# Editing an antibody Fv against ribonuclease P protein

Target, the ribonuclease P protein component from the Terrabacteria group: MNKQYRVKRNEDIEAILKKKDSYSNKYFVVYKKENHEANNFRYAISVGKKIGNAVIRNKVKRQLRSAIDSILLPTSKMDVFVVAKKSILDISYAEMVKQLIYMFNKLNIENKGAKL

Starting Fv and first reference, numbered sequentially along each chain: VH: EVQLQESGPSLVKPSQTLSLTCSVTGDSITSGYWSWIRKFPGNKLEYMGYINSSGSTRYHPSLKSRISITRDTSKNQYYLQLNSVTTEDTATYYCASLTRDVWGAGTTVTVSS VL: DIVLTQSPATLSVTPGDSVSLSCRASQSLSVFFHWYQQKSHESPRLLIKYIDTRESGIPSRFSGSGSGTDFTLSINSVETEDFGMYFCQQTNNFPFTFGGGTKLEIK

All structures and binding changes here are computed predictions, not experimental observations.

## 1. VL F32K/Y50D

What happens when two aromatic residues become charged?

Prediction: With VL F32K/Y50D, computed binding goes down sharply. In the reference, VL Phe32 and Tyr50 share target Ile101 and touch Lys112 and Lys98, respectively. The design has no reliable pose, so lost hydrophobic packing is only a plausible explanation.

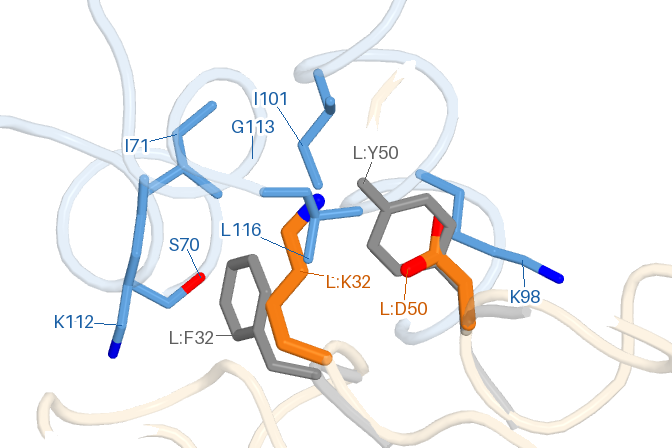
VL F32K/Y50D overlaid on the reference pose, with old side chains gray, new ones orange and target residues, including Lys98, Ile101 and Lys112, blue. Each close-up shows one of several predicted models, with close polar atoms joined by dashes; the discussion ignores those that don't recur across predictions.

## 2. VH N52F

How does phenylalanine compare with asparagine in CDR-H2?

Prediction: VH N52F sends computed binding far up and becomes the reference. Asparagine has no stable contact, whereas the ring lies against target Asn108 and Glu110. VH Gly32, Tyr33 and Tyr50 gain hydrogen bonds to this loop, suggesting better seating, although VL Asn92 loses one to target Lys112.

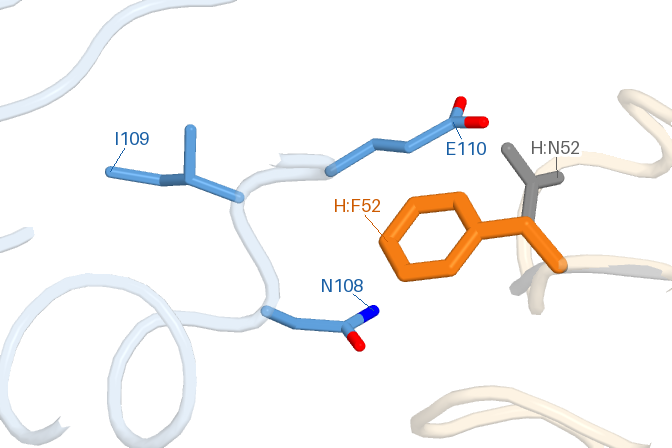
VH N52F beside target Asn108, Ile109 and Glu110, with the old binder overlaid on the new pose.

## 3. VL T53D/F96P

What follows from aspartate in CDR-L2 and proline in CDR-L3?

Prediction: Computed binding goes up with VL T53D/F96P, and both edits carry forward. VL Asp53 replaces a hydrogen bond to target Lys98 with a salt bridge, despite nearby target Glu95. VL Pro96 keeps contact with target Leu116, joined by VL Phe94. Neither edit can be credited alone.

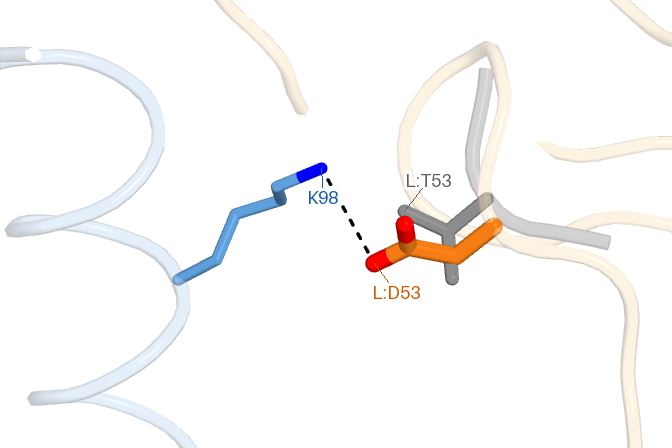
VL T53D beside target Lys98.

## 4. VH Y33G and VL V31K

What if one CDR1 receives glycine and the other lysine?

Prediction: VH Y33G with VL V31K takes computed binding far down. VH Tyr33 touches target Glu110, Ala114 and Leu116 and hydrogen-bonds to the Asn111 backbone, while VL Val31 meets target Ala94 and Lys98. Neither replacement holds a contact, and the pose shifts, suggesting lost anchoring.

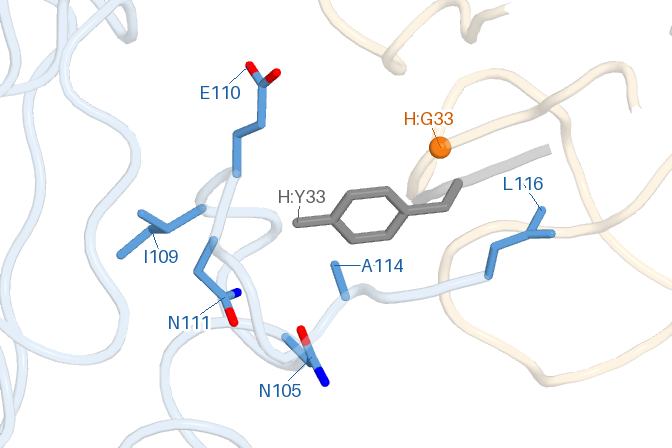
VH Y33G beside target Glu110, Asn111, Ala114 and Leu116.

## 5. VH S56I/R58W

How do two hydrophobic replacements in CDR-H2 fare?

Prediction: Computed binding goes down steeply with VH S56I/R58W. Isoleucine cannot reproduce serine's hydrogen bond to target Glu110, and tryptophan loses arginine's glancing contacts with target Leu73, Glu110 and Lys112. The acidic Glu110 may prefer polar neighbors.

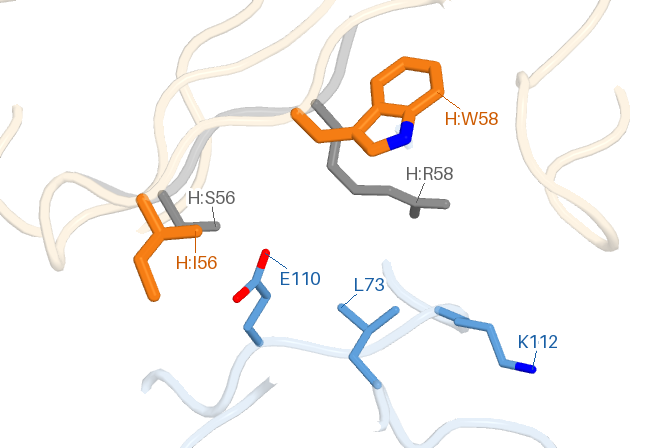
VH S56I/R58W beside target Leu73, Glu110 and Lys112.

## 6. VH Y50L

What does exchanging this tyrosine for leucine do?

Prediction: VH Y50L drives computed binding far down. Tyrosine hydrogen-bonds to target Glu110 and rests against both it and Leu116, while leucine only grazes Leu116. VH Ser56 also loses its bond to Glu110, though VH Ser53 gains one. Hydrophobicity alone seems insufficient here.

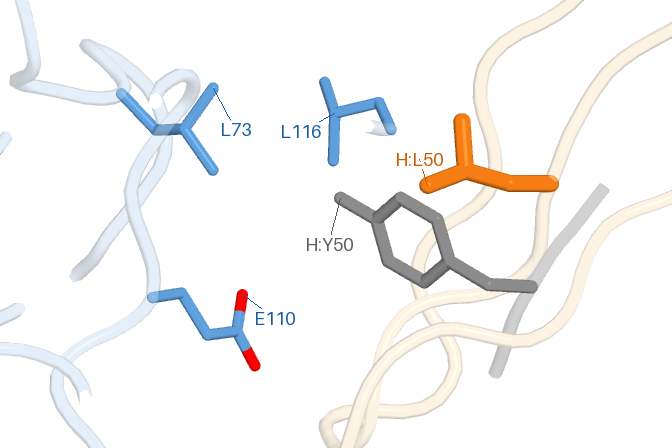
VH Y50L beside target Leu73, Glu110 and Leu116.

## 7. VH F52P

How does proline compare with phenylalanine here?

Prediction: Under VH F52P, computed binding goes down greatly. Proline keeps contact with target Glu110 but not Asn108, and VH Tyr50 and Ser56 lose their hydrogen bonds to Glu110. Its shorter reach or constrained backbone may disturb the loop's fit.

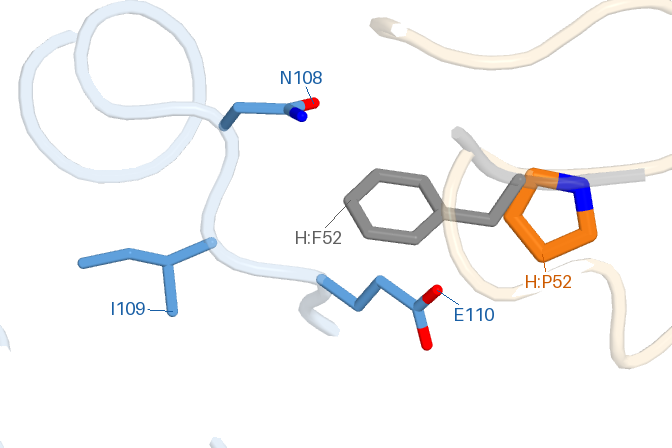
VH F52P beside target Asn108, Ile109 and Glu110.

## 8. VH S31H

What happens when a CDR-H1 serine becomes histidine?

Prediction: VH S31H leaves computed binding about level and is not kept. Serine only brushes target Asn108, whereas histidine rests against it and hydrogen-bonds to the target's Lys106 backbone. The contacts do not explain why no gain follows.

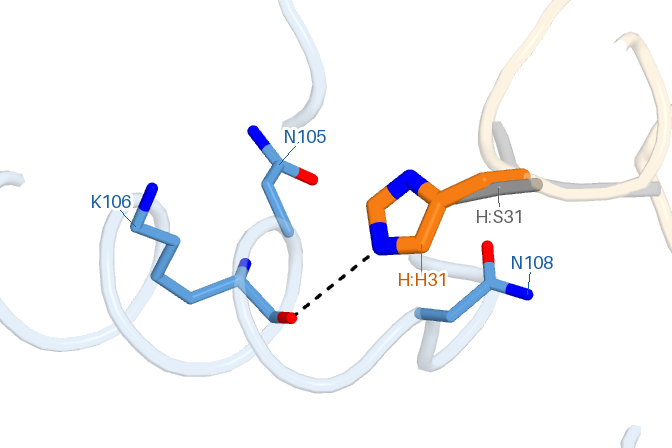
VH S31H beside target Asn105, Lys106 and Asn108.

## 9. VH L98N and VL N92K

What comes of editing both CDR3 loops?

Prediction: Computed binding goes up with VH L98N and VL N92K, making this design the reference. VH Leu98 touches target Leu116 and bonds through its backbone to Lys115, while asparagine merely grazes Lys115. VL position 92 has no stable contact before or after. VL Val31 and Phe32 gain packing against target Val97, but the contacts give no clear explanation.

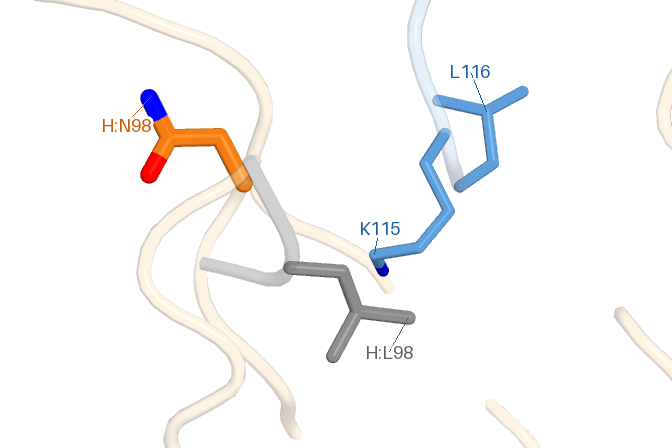
VH L98N beside target Lys115 and Leu116.

## 10. VL D52N

What does neutralizing this aspartate do?

Prediction: Computed binding holds about steady with VL D52N, so the reference stays. The salt bridge to target Lys98 becomes a hydrogen bond. Neighboring VL Asp53 may supply enough negative charge.

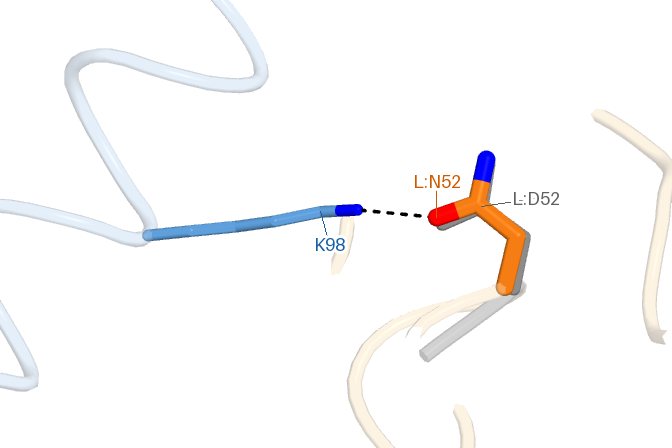
VL D52N beside target Lys98.

## 11. VH S54R

How does a long, positive side chain fare here?

Prediction: VH S54R makes little difference to computed binding and is not retained. Serine skims target Glu110, while arginine forms a salt bridge with target Glu34. The cost of desolvating and ordering arginine may offset that attraction.

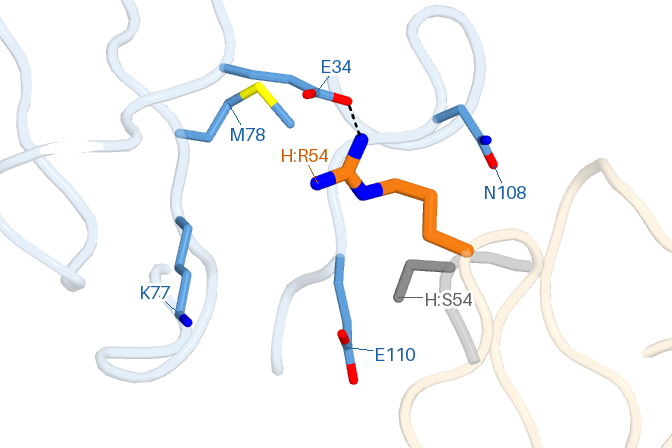
VH S54R beside target Glu34, Asn108 and Glu110.

## 12. VH S31M

What if VH Ser31 becomes methionine?

Prediction: With VH S31M, computed binding is essentially unchanged, and the reference stands. Methionine makes fuller contact with target Asn108 than serine does. As with histidine, extra packing here appears to matter little.

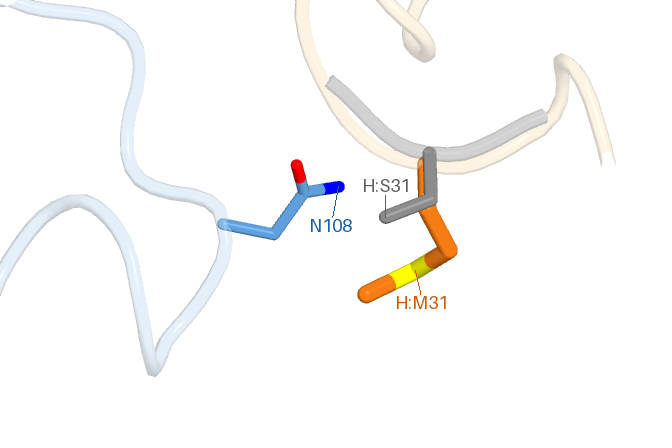
VH S31M beside target Asn108.

## 13. VH Y33W

What does a larger aromatic ring do in CDR-H1?

Prediction: Computed binding stays about the same with VH Y33W, and tyrosine is retained. Tryptophan preserves packing against target Glu110, Ala114 and Leu116, trading the Asn111 backbone hydrogen bond for packing against Asn111 and Asn105. Aromatic coverage may matter more than the hydroxyl.

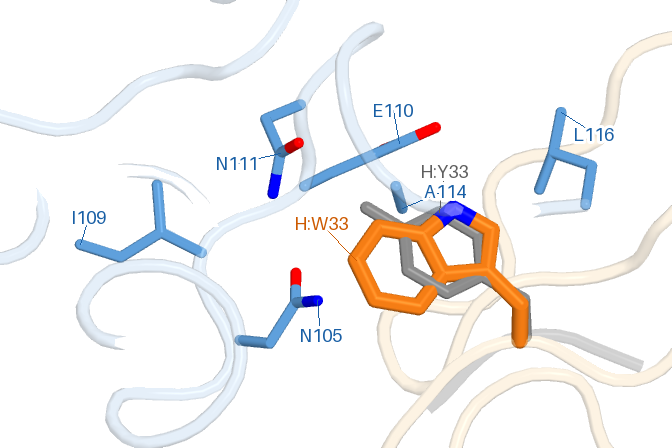
VH Y33W beside target Asn105, Glu110, Asn111, Ala114 and Leu116.

## 14. VH F52H and VL V31W

How do histidine and tryptophan fare together?

Prediction: VH F52H with VL V31W brings computed binding down. Histidine keeps phenylalanine's contacts with target Asn108 and Glu110. Tryptophan retains target Ala94 but loses valine's contacts with Val97 and Lys98, and VL Phe32 loses target Ile71 and Val97. Bulk may fit this helix poorly, though histidine could also contribute.

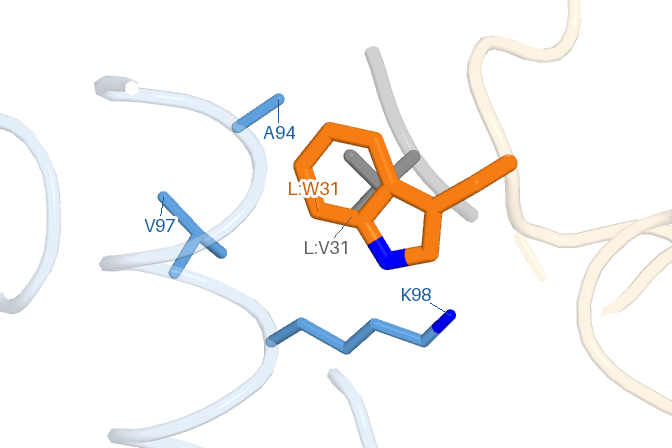
VL V31W beside target Ala94, Val97 and Lys98.

## 15. VH S56N and VL D52T

What results from these two polar replacements?

Prediction: Computed binding hardly moves with VH S56N and VL D52T, and neither carries forward. Asparagine preserves serine's hydrogen bond to target Glu110 and adds packing, while threonine gives up the salt bridge to target Lys98. Both edits may be neutral, or they may cancel.

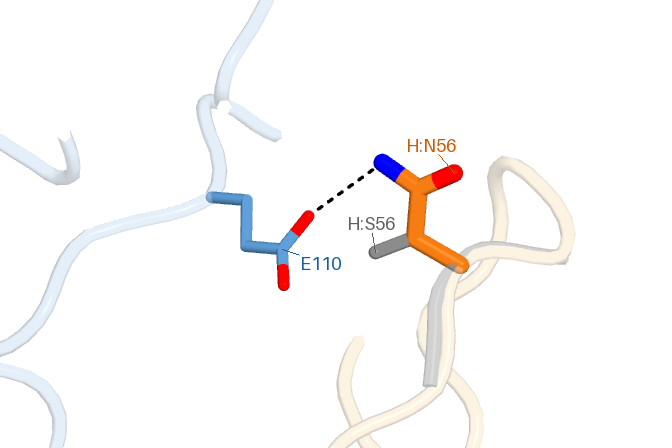
VH S56N beside target Glu110.

## 16. VH Y50R

What happens when arginine replaces VH Tyr50?

Prediction: Computed binding goes down sharply with VH Y50R. Despite its positive charge, arginine loses tyrosine's hydrogen bond and packing with target Glu110, and only brushes Leu73, Asn111 and Leu116. Like leucine, it lacks the hydroxyl-bearing ring this site seems to favor.

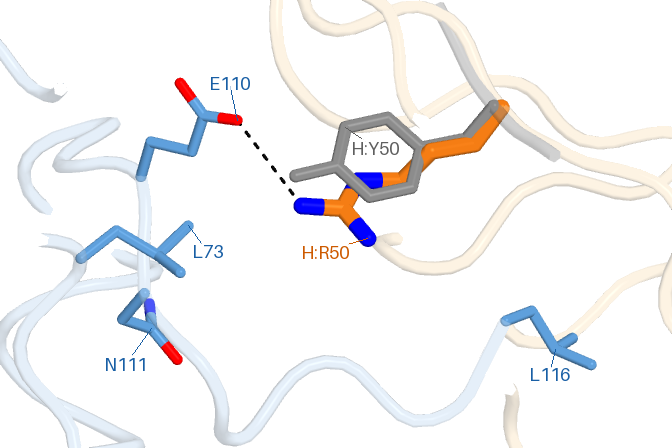
VH Y50R beside target Leu73, Glu110, Asn111 and Leu116.

## What the predictions favor

Design 9 is the overall best, carrying VH N52F/L98N and VL T53D/N92K/F96P, with computed binding far above the start.

Final sequence: VH: EVQLQESGPSLVKPSQTLSLTCSVTGDSITSGYWSWIRKFPGNKLEYMGYIFSSGSTRYHPSLKSRISITRDTSKNQYYLQLNSVTTEDTATYYCASNTRDVWGAGTTVTVSS VL: DIVLTQSPATLSVTPGDSVSLSCRASQSLSVFFHWYQQKSHESPRLLIKYIDDRESGIPSRFSGSGSGTDFTLSINSVETEDFGMYFCQQTKNFPPTFGGGTKLEIK

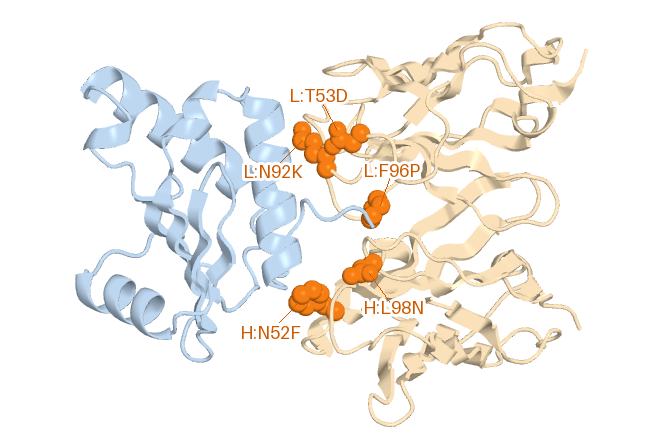
The final complex, with the target pale blue, the binder pale orange and side chains that differ from the start as orange spheres.

Against the target loop from Asn108 to Leu116, the predictions favor aromatic packing supported by hydrogen bonds: phenylalanine at VH 52, tyrosine at VH 50, and tyrosine or tryptophan at VH 33. Paired edits suggest keeping a small hydrogen-bond donor at VH 56 for target Glu110.

Along the target helix from Ala94 to Ile101, the favored arrangement is compact valine at VL 31, aromatics at VL 32 and 50, and an acidic partner for target Lys98, though this also rests largely on paired edits. With VL Asp53 present, VL 52 need not be charged.

Extra contacts from VH 31 or 54 bring no clear predicted gain. The predictions argue against leucine or arginine at VH 50, proline at VH 52, hydrophobic replacement of VH 56 and 58 together, and exchanging both VL Phe32 and Tyr50 for charged residues.